The target is the J domain of the chaperone protein DnaJ from Stenotrophomonas maltophilia.

Target sequence: DYYEVLGVARTANDEELKKAYRRCAMKFHPDRNPGDAAAEASFKECKEAYEVLSDGNKRRMYDSHG

Starting antibody Fv, numbered sequentially along each chain: VH: QVQLLESGGKLVKPGGSLRLSCAASGFTFSDYSMIWIRQAPGKGLEWISYISYDGNTTIYADSLMGRFTISRDNAKNSLYLQMNSLRTEDTAVYYCARRLFSASDDDEDEEEEGHWGQGTLVTVSS VL: DIVMTQSPLSLPVTPGEPASISCRSSQSHYEKTGGADYEWYLQKPGQSPQLLIYLALFRASGVPDRFSGSGSGTDFTLKISRVEAEDAGVYYCMQTDEFPRTFGGGTKVEIK

The predicted pose of the binder on its target:
């Protein structure tokens, strides 16, 4: 669940999403986690979650499947 | 104040070797991954190498063809670039730069700063 | 390696006007990487490059809010809402989605 990946409520606004994305991306960034495959996967999830939830159309599509 | 100071650039002949140094101060060096970037005269920036904060991961641009070695000595707050089998196309200003994210950052909301050294010129010519 | 192509190569701008610089990657790999992890740099004449934007979206410390980054897929943009004289220099994008990292070829912004 992308909201769980970013650690935000399903009602999060654009500003909250952007801040959560920064926290998620920094936590798992390869510069902080060199050679860590689990961190690499989490970093990818941060980016995926933000790409979907920050686009109004993609977010509506995502929420409708739930 | 964060400072990075490159040294060791000079004129060398093709086929020669040269070791560059980057002295770091004003921050906890061992918390940051580091990179080398170069810029040939009148040309753009070229990323060339990365080393993780602990020194255990190193990565190189393909263009180096195995001729360069990045290393660090965290006890001396120093970053190095060993350059072997130098070619005329290696002529450039070489910059060291600190990566953005501290390995031990306790405050995830802190703004990031980019820090580059002033550069050291390597000239490879007959 | 990912090739980063910037456009335009040169951009003369009147002070106070907006500017837009594009960066395009040679391959779409965001399925593999999940999205944009790009940095933007400005190199003013005679100076070392300075970081403007990281993770495609976030301004570095001390960077004025007239600078913003955006983009998706293979197309990424740096915008300056109102160019000032001090913004002159060469702008570079760098992809940080995968190793090795690669820079774009640069865009020279000139103030007219």
């Amino acid at each position: 669940d992308y909201y769980e990946v970013l650690g935000v409520a399903r009602t999060a606004n654009d500003e909250e999403l952007k801040k959560a994305y920064r926290r998620c991306a920094m936590k798992f960034h390869p510069d902080r986690n060199p050679g860590d495959a689990a961190a690499e996967a989490s970093f990818k999830e941060c980016k995926e979650a933000y790409e979907v939830l920050s686009d109004g159309n993609k977010r509506r599509m995502y929420d409708s499947h739930g | 104040q964060v400072q990075l100071l490159e040294s060791g650039g000079k004129l060398v002949k093709p086929g020669g070797s040269l070791r560059l140094s980057c002295a770091a101060s004003g921050f906890t060096f061992s918390d940051y991954s580091m990179i080398w970037i170069r810029q040939a005269p009148g040309k753009g920036l070229e990323w060339i190498s990365y080393i993780s904060y602990d020194g255990n991961t190193t990565i190189y641009a393909d263009s180096l063809m195995g001729r360069f070695t990045i290393s660090r000595d965290n006890a001396k707050n120093s970053l190095y670039l060993q350059m072997n089998s130098l070619r005329t196309e290696d002529t450039a200003v070489y910059y060291c730069a600190r990566r953005l994210f501290s390995a031990s950052d306790d405050d995830e909301d802190e703004e990031e700063e980019g820090h580059w050294g002033q550069g050291t010129l390597v000239t490879v010519s007959s | 390696d990912i090739v980063m192509t910037q456009s335009p190569l040169s951009l003369p701008v009147t002070p106070g006007e907006p500017a837009s610089i594009s960066c395009r990657s040679s391959q779409s790999h965001y399925e593999k990487t999940g999205g944009a992890d790009y940095e933007w740099y400005l190199q003013k004449p005679g100076q070392s490059p300075q970081l403007l934007i990281y993770l495609a979206l976030f301004r570095a410390s001390g960077v004025p809010d007239r600078f913003s980054g955006s983009g998706s897929g293979t197309d990424f943009t740096l915008k300056i809402s109102r160019v000032e004289a001090e913004d002159a220099g060469v702008y570079y994008c760098m992809q940080t989605d995968e190793f090795p990292r690669t820079f774009g070829g640069g865009t020279k912004v000139e103030i007219k």

All structures here are predictions, and the binding outcomes are computed from them rather than measured.

## Candidate 1: light 57 and 58

Light L57->F/F58->I alters two neighbors in CDR-L2. L57 rests against target Y21 and Y50, and F58 against target K18, Y21 and R22. In the model, the pair leaves the binder about as sticky as before, and the parent sequence stands. F57 keeps only Y50 and I58 lets go of R22, but light L55 gains packing and a backbone hydrogen bond with Y21, which may offset the losses.

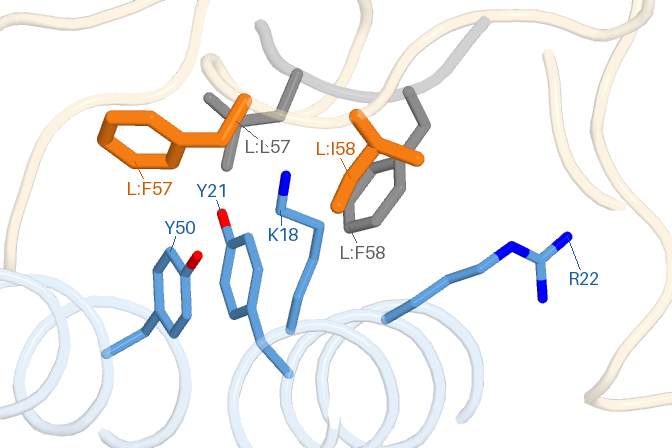
Light L57->F/F58->I near target K18, Y21, R22 and Y50, with old side chains gray, new ones orange and target residues blue. In every panel, a dashed line is a polar contact in that particular model; only those that persist from model to model count as bonds in the text.

## Candidate 2: light 35

Light G35->I adds a side chain in CDR-L1, where glycine only grazes target K47 and E51. By calculation, the mutation appears to boost binding, and this becomes the parent sequence. I35 packs against target Y21, K47 and Y50 and forms a backbone-to-backbone hydrogen bond with K47. Two tyrosine rings and a lysine's aliphatic stem offer nonpolar surface that isoleucine can cover, and the less flexible residue may also steady the loop.

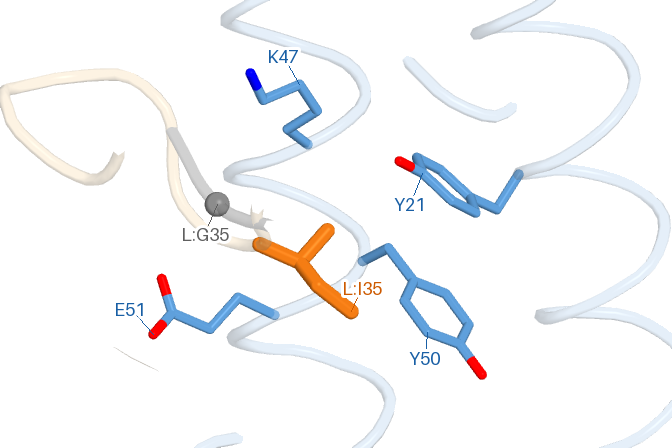
Light G35->I with target Y21, K47, Y50 and E51.

## Candidate 3: heavy 33 and light 99

Heavy S33->Y/light F99->L replaces a CDR-H1 serine that hydrogen-bonds to the backbone of target D31 and a CDR-L3 phenylalanine that brushes target P30 and D31. These mutations are predicted to compromise affinity severely and are dropped. Y33 trades the bond for packing on D31 and P34, while L99 has no lasting contact. Light I35 also loses its K47 bond and Y50 contact, suggesting a wider shift that either mutation could cause.

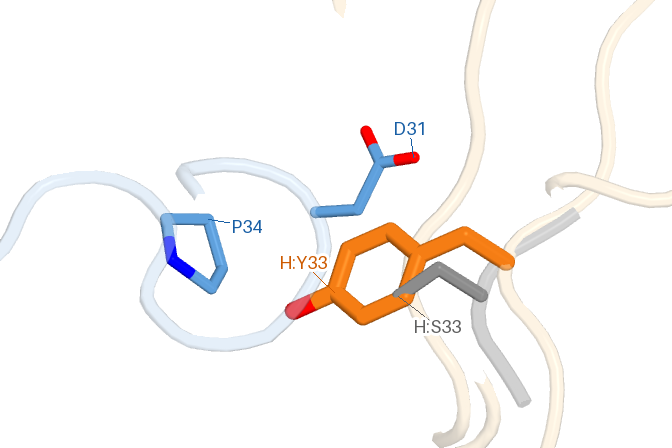
Heavy S33->Y with target D31 and P34.

## Candidate 4: light 58

Light F58->V removes the ring lying against target K18, Y21 and R22. Carrying it, the binder is predicted to bind far worse than the parent sequence, which is retained. V58 hardly reaches R22, light I35 loses Y21 and K47, and light R59 comes near the like-charged K18. Despite some new packing elsewhere, valine seems too short to span this patch.

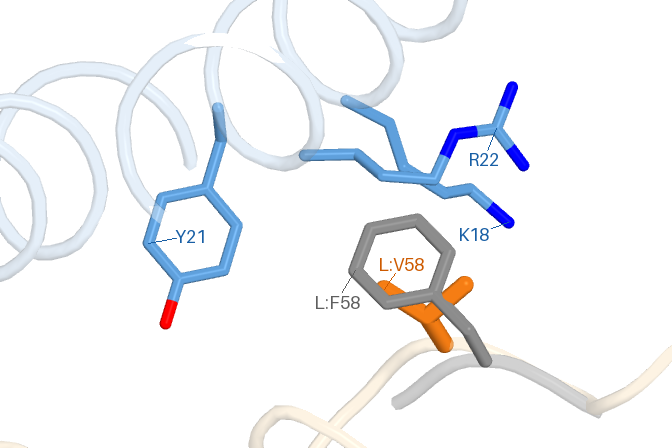
Light F58->V with target K18, Y21 and R22.

## Candidate 5: light 34 and 58

Light G34->R/F58->M changes a CDR-L1 glycine skimming target K47, E48 and E51, together with the phenylalanine on target K18, Y21 and R22. In the model, the pair renders the binder less sticky, and it is set aside. M58 preserves all three contacts, but R34 only grazes E51, and light I35 loses Y21 and K47. Arginine may disturb the loop, or methionine may support it less well than a ring does.

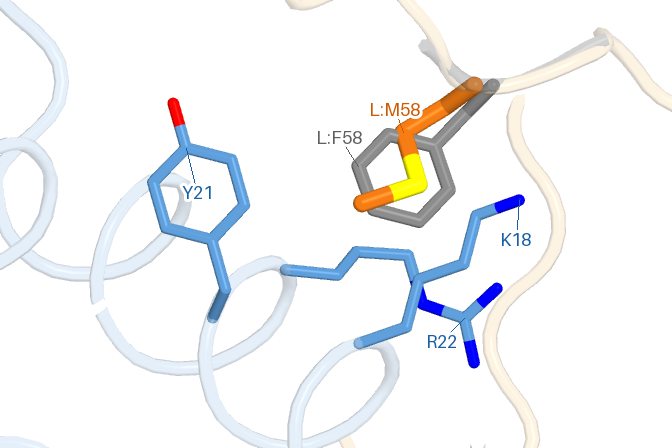
Light F58->M with target K18, Y21 and R22.

## Candidate 6: heavy 107 and 112, light 55 and 58

The mutations are heavy D107->M/E112->R/light L55->P/F58->Y. In CDR-H3, D107 has no stable partner and E112 brushes target M26. L55 packs on target A25, and F58 on target K18, Y21 and R22. By calculation, the set appears to compromise binding severely and is discarded. No reliable pose emerges, so contacts cannot explain the result. Proline could distort CDR-L2, and arginine could be repelled by the basic target helix nearby.

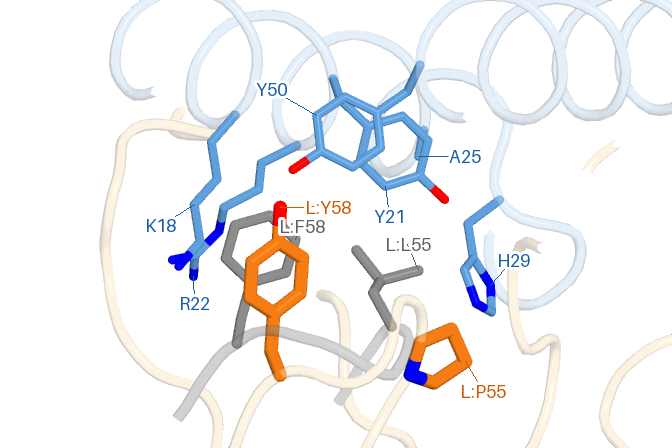
Light L55->P/F58->Y with target K18, Y21, R22, A25, H29 and Y50.

## Candidate 7: heavy 33, 99 and 105, light 99

Heavy S33->Q/R99->K/D105->Y/light F99->D surrounds the target's D31 loop. S33 bonds to the D31 backbone, R99 in CDR-H3 makes a salt bridge with D31, D105 has a backbone hydrogen bond with target R32, and F99 skims target P30 and D31. The mutations are predicted to compromise affinity heavily, so the parent sequence stays. All three bonds survive, and Y105 adds packing on target M26 and R32. However, D99 has no steady partner and light I35 loses K47. Placing an aspartate near D31 may be costly, though this is not tested alone.

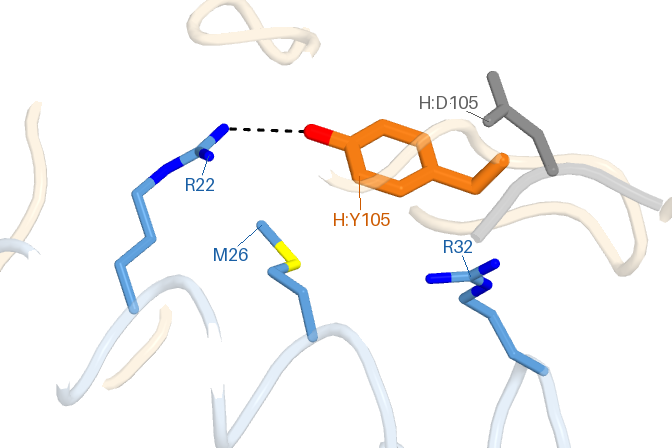
Heavy D105->Y with target R22, M26 and R32, the old binder overlaid on the new pose.

## Candidate 8: heavy 105 and light 33

Heavy D105->S/light T33->H changes the aspartate with a backbone bond to target R32 and a CDR-L1 threonine grazing target K44, K47 and E48. Carrying both, the binder is predicted to bind better, and it becomes the parent sequence. S105 keeps the bond, H33 merely brushes K47, and heavy S33 loses its bond to target D31. The contacts do not explain the gain, and neither mutation can claim it alone.

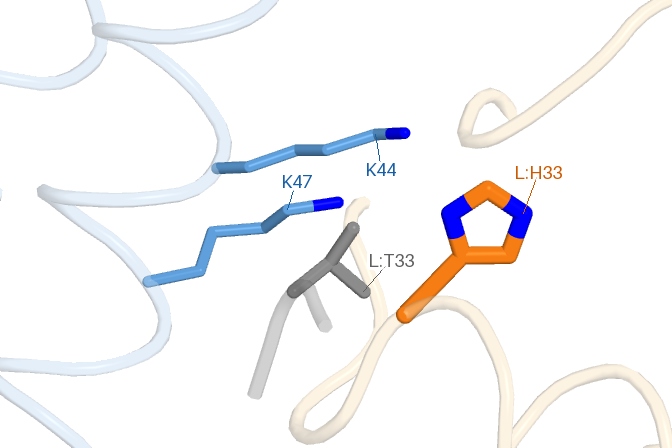
Light T33->H with target K44 and K47.

## Candidate 9: heavy 110

Heavy E110->Y replaces a CDR-H3 glutamate that makes a backbone hydrogen bond with target R22. In the model, it leaves the binder about equally sticky and is not kept. Y110 retains the bond and packs on target M26. Elsewhere, heavy S33 regains target D31, light R101 forms a salt bridge with it, and heavy T57 meets target P34. Additional contacts evidently need not improve the prediction, and the R22 bond seems tolerant of a different side chain.

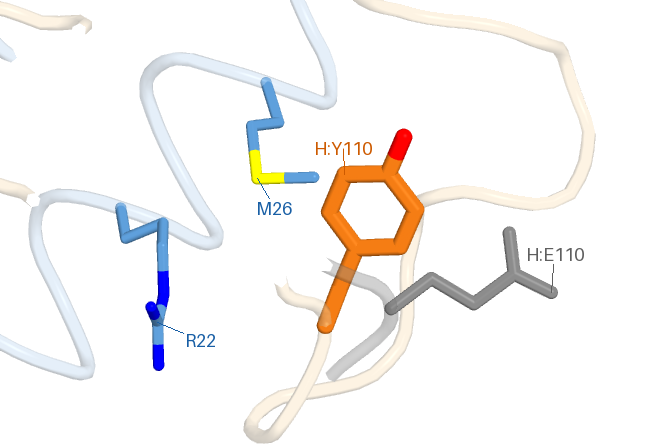
Heavy E110->Y with target R22 and M26.

## Candidate 10: light 57 and 58

Light L57->V/F58->D shortens the leucine on target Y21 and Y50 and puts an acid in place of the ring on target K18, Y21 and R22. By calculation, this appears to compromise binding severely, and the parent sequence stands. D58 forms salt bridges with both K18 and R22, but V57 only grazes K18 and Y50, and neither packs on Y21. Charge pairs, which must compete with water, probably cannot repay the lost nonpolar contact.

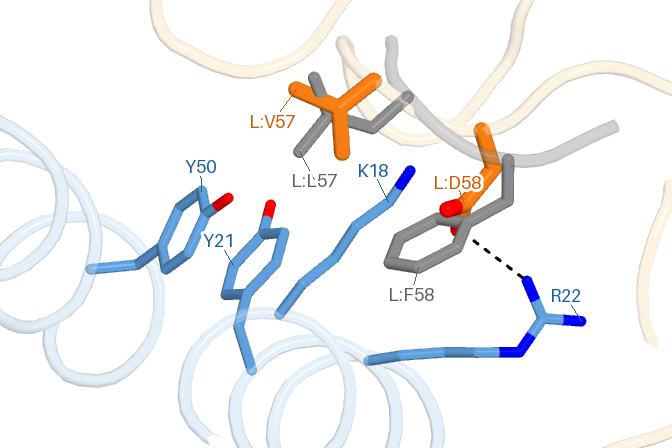
Light L57->V/F58->D with target K18, Y21, R22 and Y50.

## Candidate 11: heavy 57, 107 and 112, light 32

The mutations are heavy T57->I/D107->E/E112->I/light K32->S. T57 in CDR-H2 brushes target P34, E112 skims target R22 and M26, and neither D107 nor K32 in CDR-L1 has a steady partner. Together they are predicted to boost affinity, giving a new parent sequence. I57 packs on P34 and I112 on M26, while the longer E107 lies against target K27 and forms a salt bridge with target R32. S32 grazes target K47, and light framework G73 gains a backbone bond with target E51. Covering proline and methionine with nonpolar side chains plausibly helps, but the credit belongs to the group.

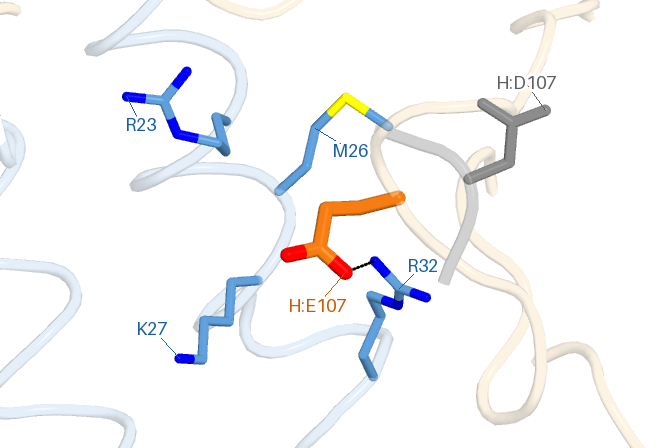
Heavy D107->E with target R23, M26, K27 and R32.

## Candidate 12: heavy 101 and 110, light 35 and 58

Heavy F101->R/E110->W/light I35->V/F58->R alters four contact residues. F101 in CDR-H3 packs on target M26, H29, D31 and R32, and E110 touches target R22 and M26. I35 covers target Y21, K47 and Y50, and F58 covers target K18, Y21 and R22. With these mutations, the binder is predicted to bind far worse than the parent sequence, which remains. No trustworthy pose is found. Swapping two rings for positive charges beside basic target residues is a plausible but unproven cause.

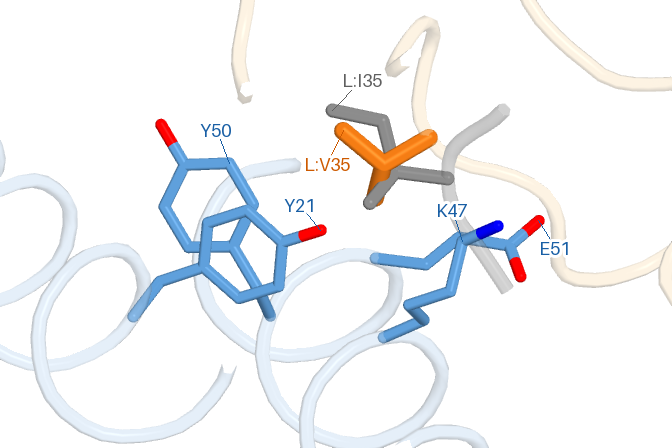
Light I35->V with target Y21, K47, Y50 and E51.

## Candidate 13: heavy 107 and 108, light 33 and 37

The mutations are heavy E107->N/E108->P/light H33->S/D37->L. E107 engages target K27 and R32, E108 packs on target R23, H33 brushes target E48, and D37 in CDR-L1 hydrogen-bonds to target H29. In the model, the set renders the binder less sticky and is dropped. N107 gives up both partners, P108 keeps R23 and adds a backbone bond with target R22, and S33 stays peripheral. L37 exchanges its bond for packing on target F43 and K47. Lost polar pairings may matter, but the effects cannot be separated.

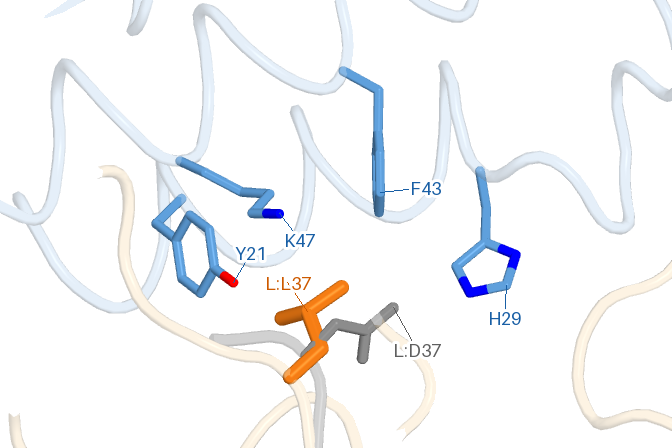
Light D37->L with target Y21, H29, F43 and K47.

## Candidate 14: heavy 57 and 107

Heavy I57->Q/E107->V changes the isoleucine on target P34 and the glutamate engaging target K27 and R32. By calculation, the pair appears to compromise binding and is not kept. Q57 only skims target P34 and G35. V107 packs on target R23, M26 and K27 without the R32 salt bridge, heavy E108 gains a bridge to R23, and light G73 loses target E51. Polar glutamine probably suits the proline ring less well, although valine may share the cost.

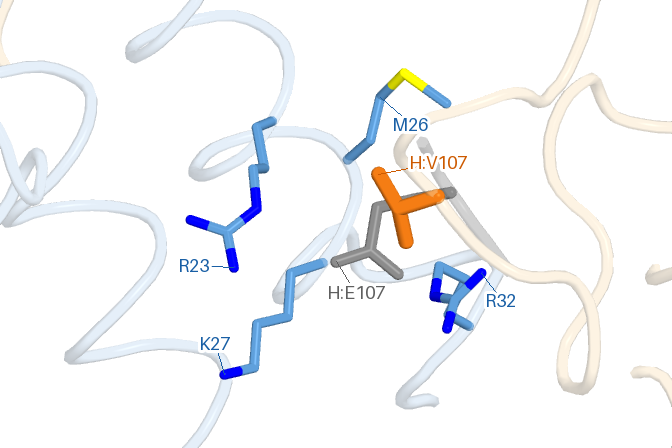
Heavy E107->V with target R23, M26, K27 and R32.

## Candidate 15: light 58

Light F58->L puts a sizable aliphatic side chain in place of the ring on target K18, Y21 and R22. The mutation is predicted to compromise affinity sharply, and the parent sequence stays. L58 holds K18 and R22 but loses Y21. Farther away, heavy F101 loses target D31 and heavy I112 loses target M26. A flat ring probably spans this patch best, although isoleucine is tolerated alongside light F57 in candidate 1.

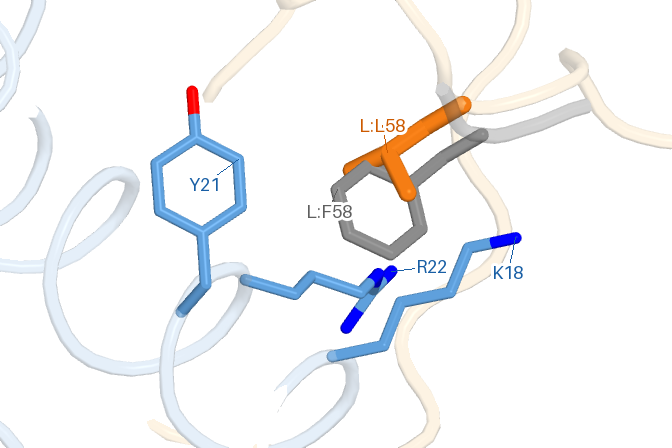
Light F58->L with target K18, Y21 and R22.

## Candidate 16: heavy 99

Heavy R99->Y replaces the arginine that packs on target D31 and forms a salt bridge with it. Carrying it, the binder is predicted to bind far worse than the parent sequence, so arginine stays. Y99 still touches D31 but cannot balance its charge, while heavy F101 loses D31 and light G73 loses target E51. This enclosed-looking aspartate likely needs a positive partner, though lysine's bridge in candidate 7 shows that one is not sufficient.

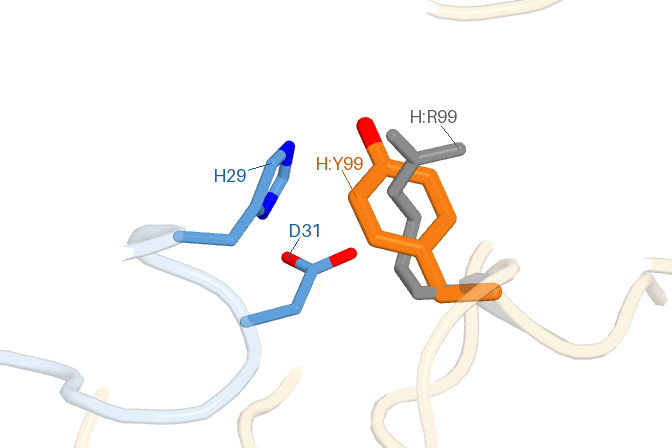
Heavy R99->Y with target H29 and D31.

## Candidate 17: heavy 106 and 107

Heavy D106->T/E107->N removes two CDR-H3 acids. D106 grazes target R32, while E107 forms a salt bridge with it and packs on target K27. In the model, the binder is about as sticky as before, and the parent sequence is unchanged. T106 still grazes R32, and N107 has no lasting contact. Unless threonine compensates, this bridge is dispensable, which points toward the other mutations in candidates 11, 13 and 14.

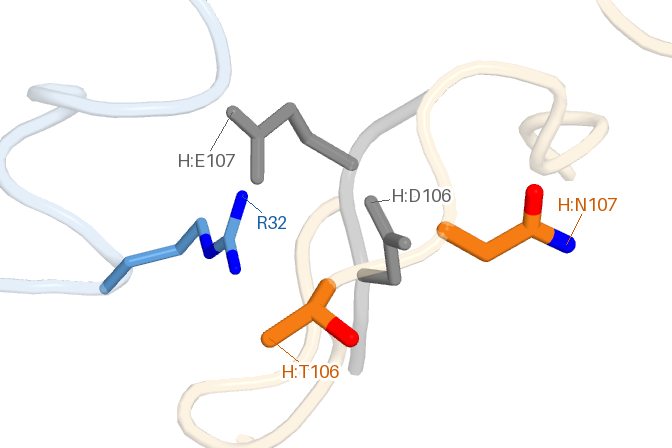
Heavy D106->T/E107->N with target R32, the old binder overlaid on the new pose.

## What the predictions favor

The best design is candidate 11, carrying heavy T57->I/D105->S/D107->E/E112->I/light K32->S/T33->H/G35->I. It has a confidently modelled interface and is predicted to bind far better than the starting antibody.

Final sequence: VH: QVQLLESGGKLVKPGGSLRLSCAASGFTFSDYSMIWIRQAPGKGLEWISYISYDGNITIYADSLMGRFTISRDNAKNSLYLQMNSLRTEDTAVYYCARRLFSASSDEEDEEIEGHWGQGTLVTVSS VL: DIVMTQSPLSLPVTPGEPASISCRSSQSHYESHGIADYEWYLQKPGQSPQLLIYLALFRASGVPDRFSGSGSGTDFTLKISRVEAEDAGVYYCMQTDEFPRTFGGGTKVEIK

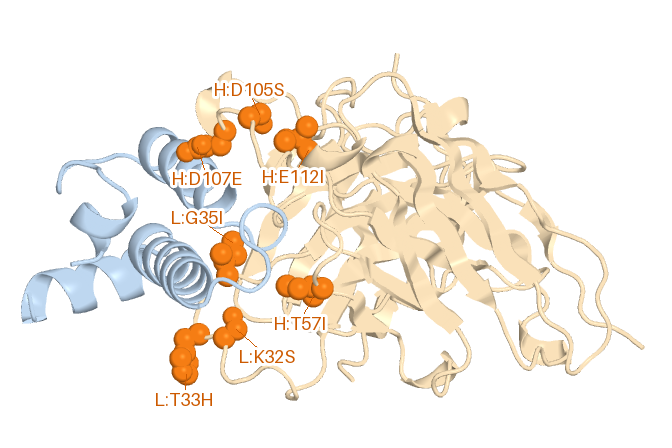
The final complex, with the target pale blue, the binder pale orange and side chains that differ from the start as orange spheres.

On the target's helices, the predictions favor nonpolar cover around Y21 and Y50: isoleucine at light 35, leucine at light 57 and phenylalanine at light 58. Light I35 is the only gain traced to a single mutation.

At the target's loop, they favor a positive side chain at heavy 99 against D31. The best design also keeps the ring of heavy F101 across target M26, H29, D31 and R32, and adds isoleucines at heavy 57 and 112 on target P34 and M26, though these are tested only in groups. Heavy 107 and 110 appear more permissive.

The predictions argue against shrinking light F58 on its own, trading its packing for salt bridges, or removing the charge of heavy R99. Changing heavy S33 and light F99 together also fares poorly, as do sets that introduce arginine beside the target's basic residues. New contacts seem of little use when they displace light I35 from target K47.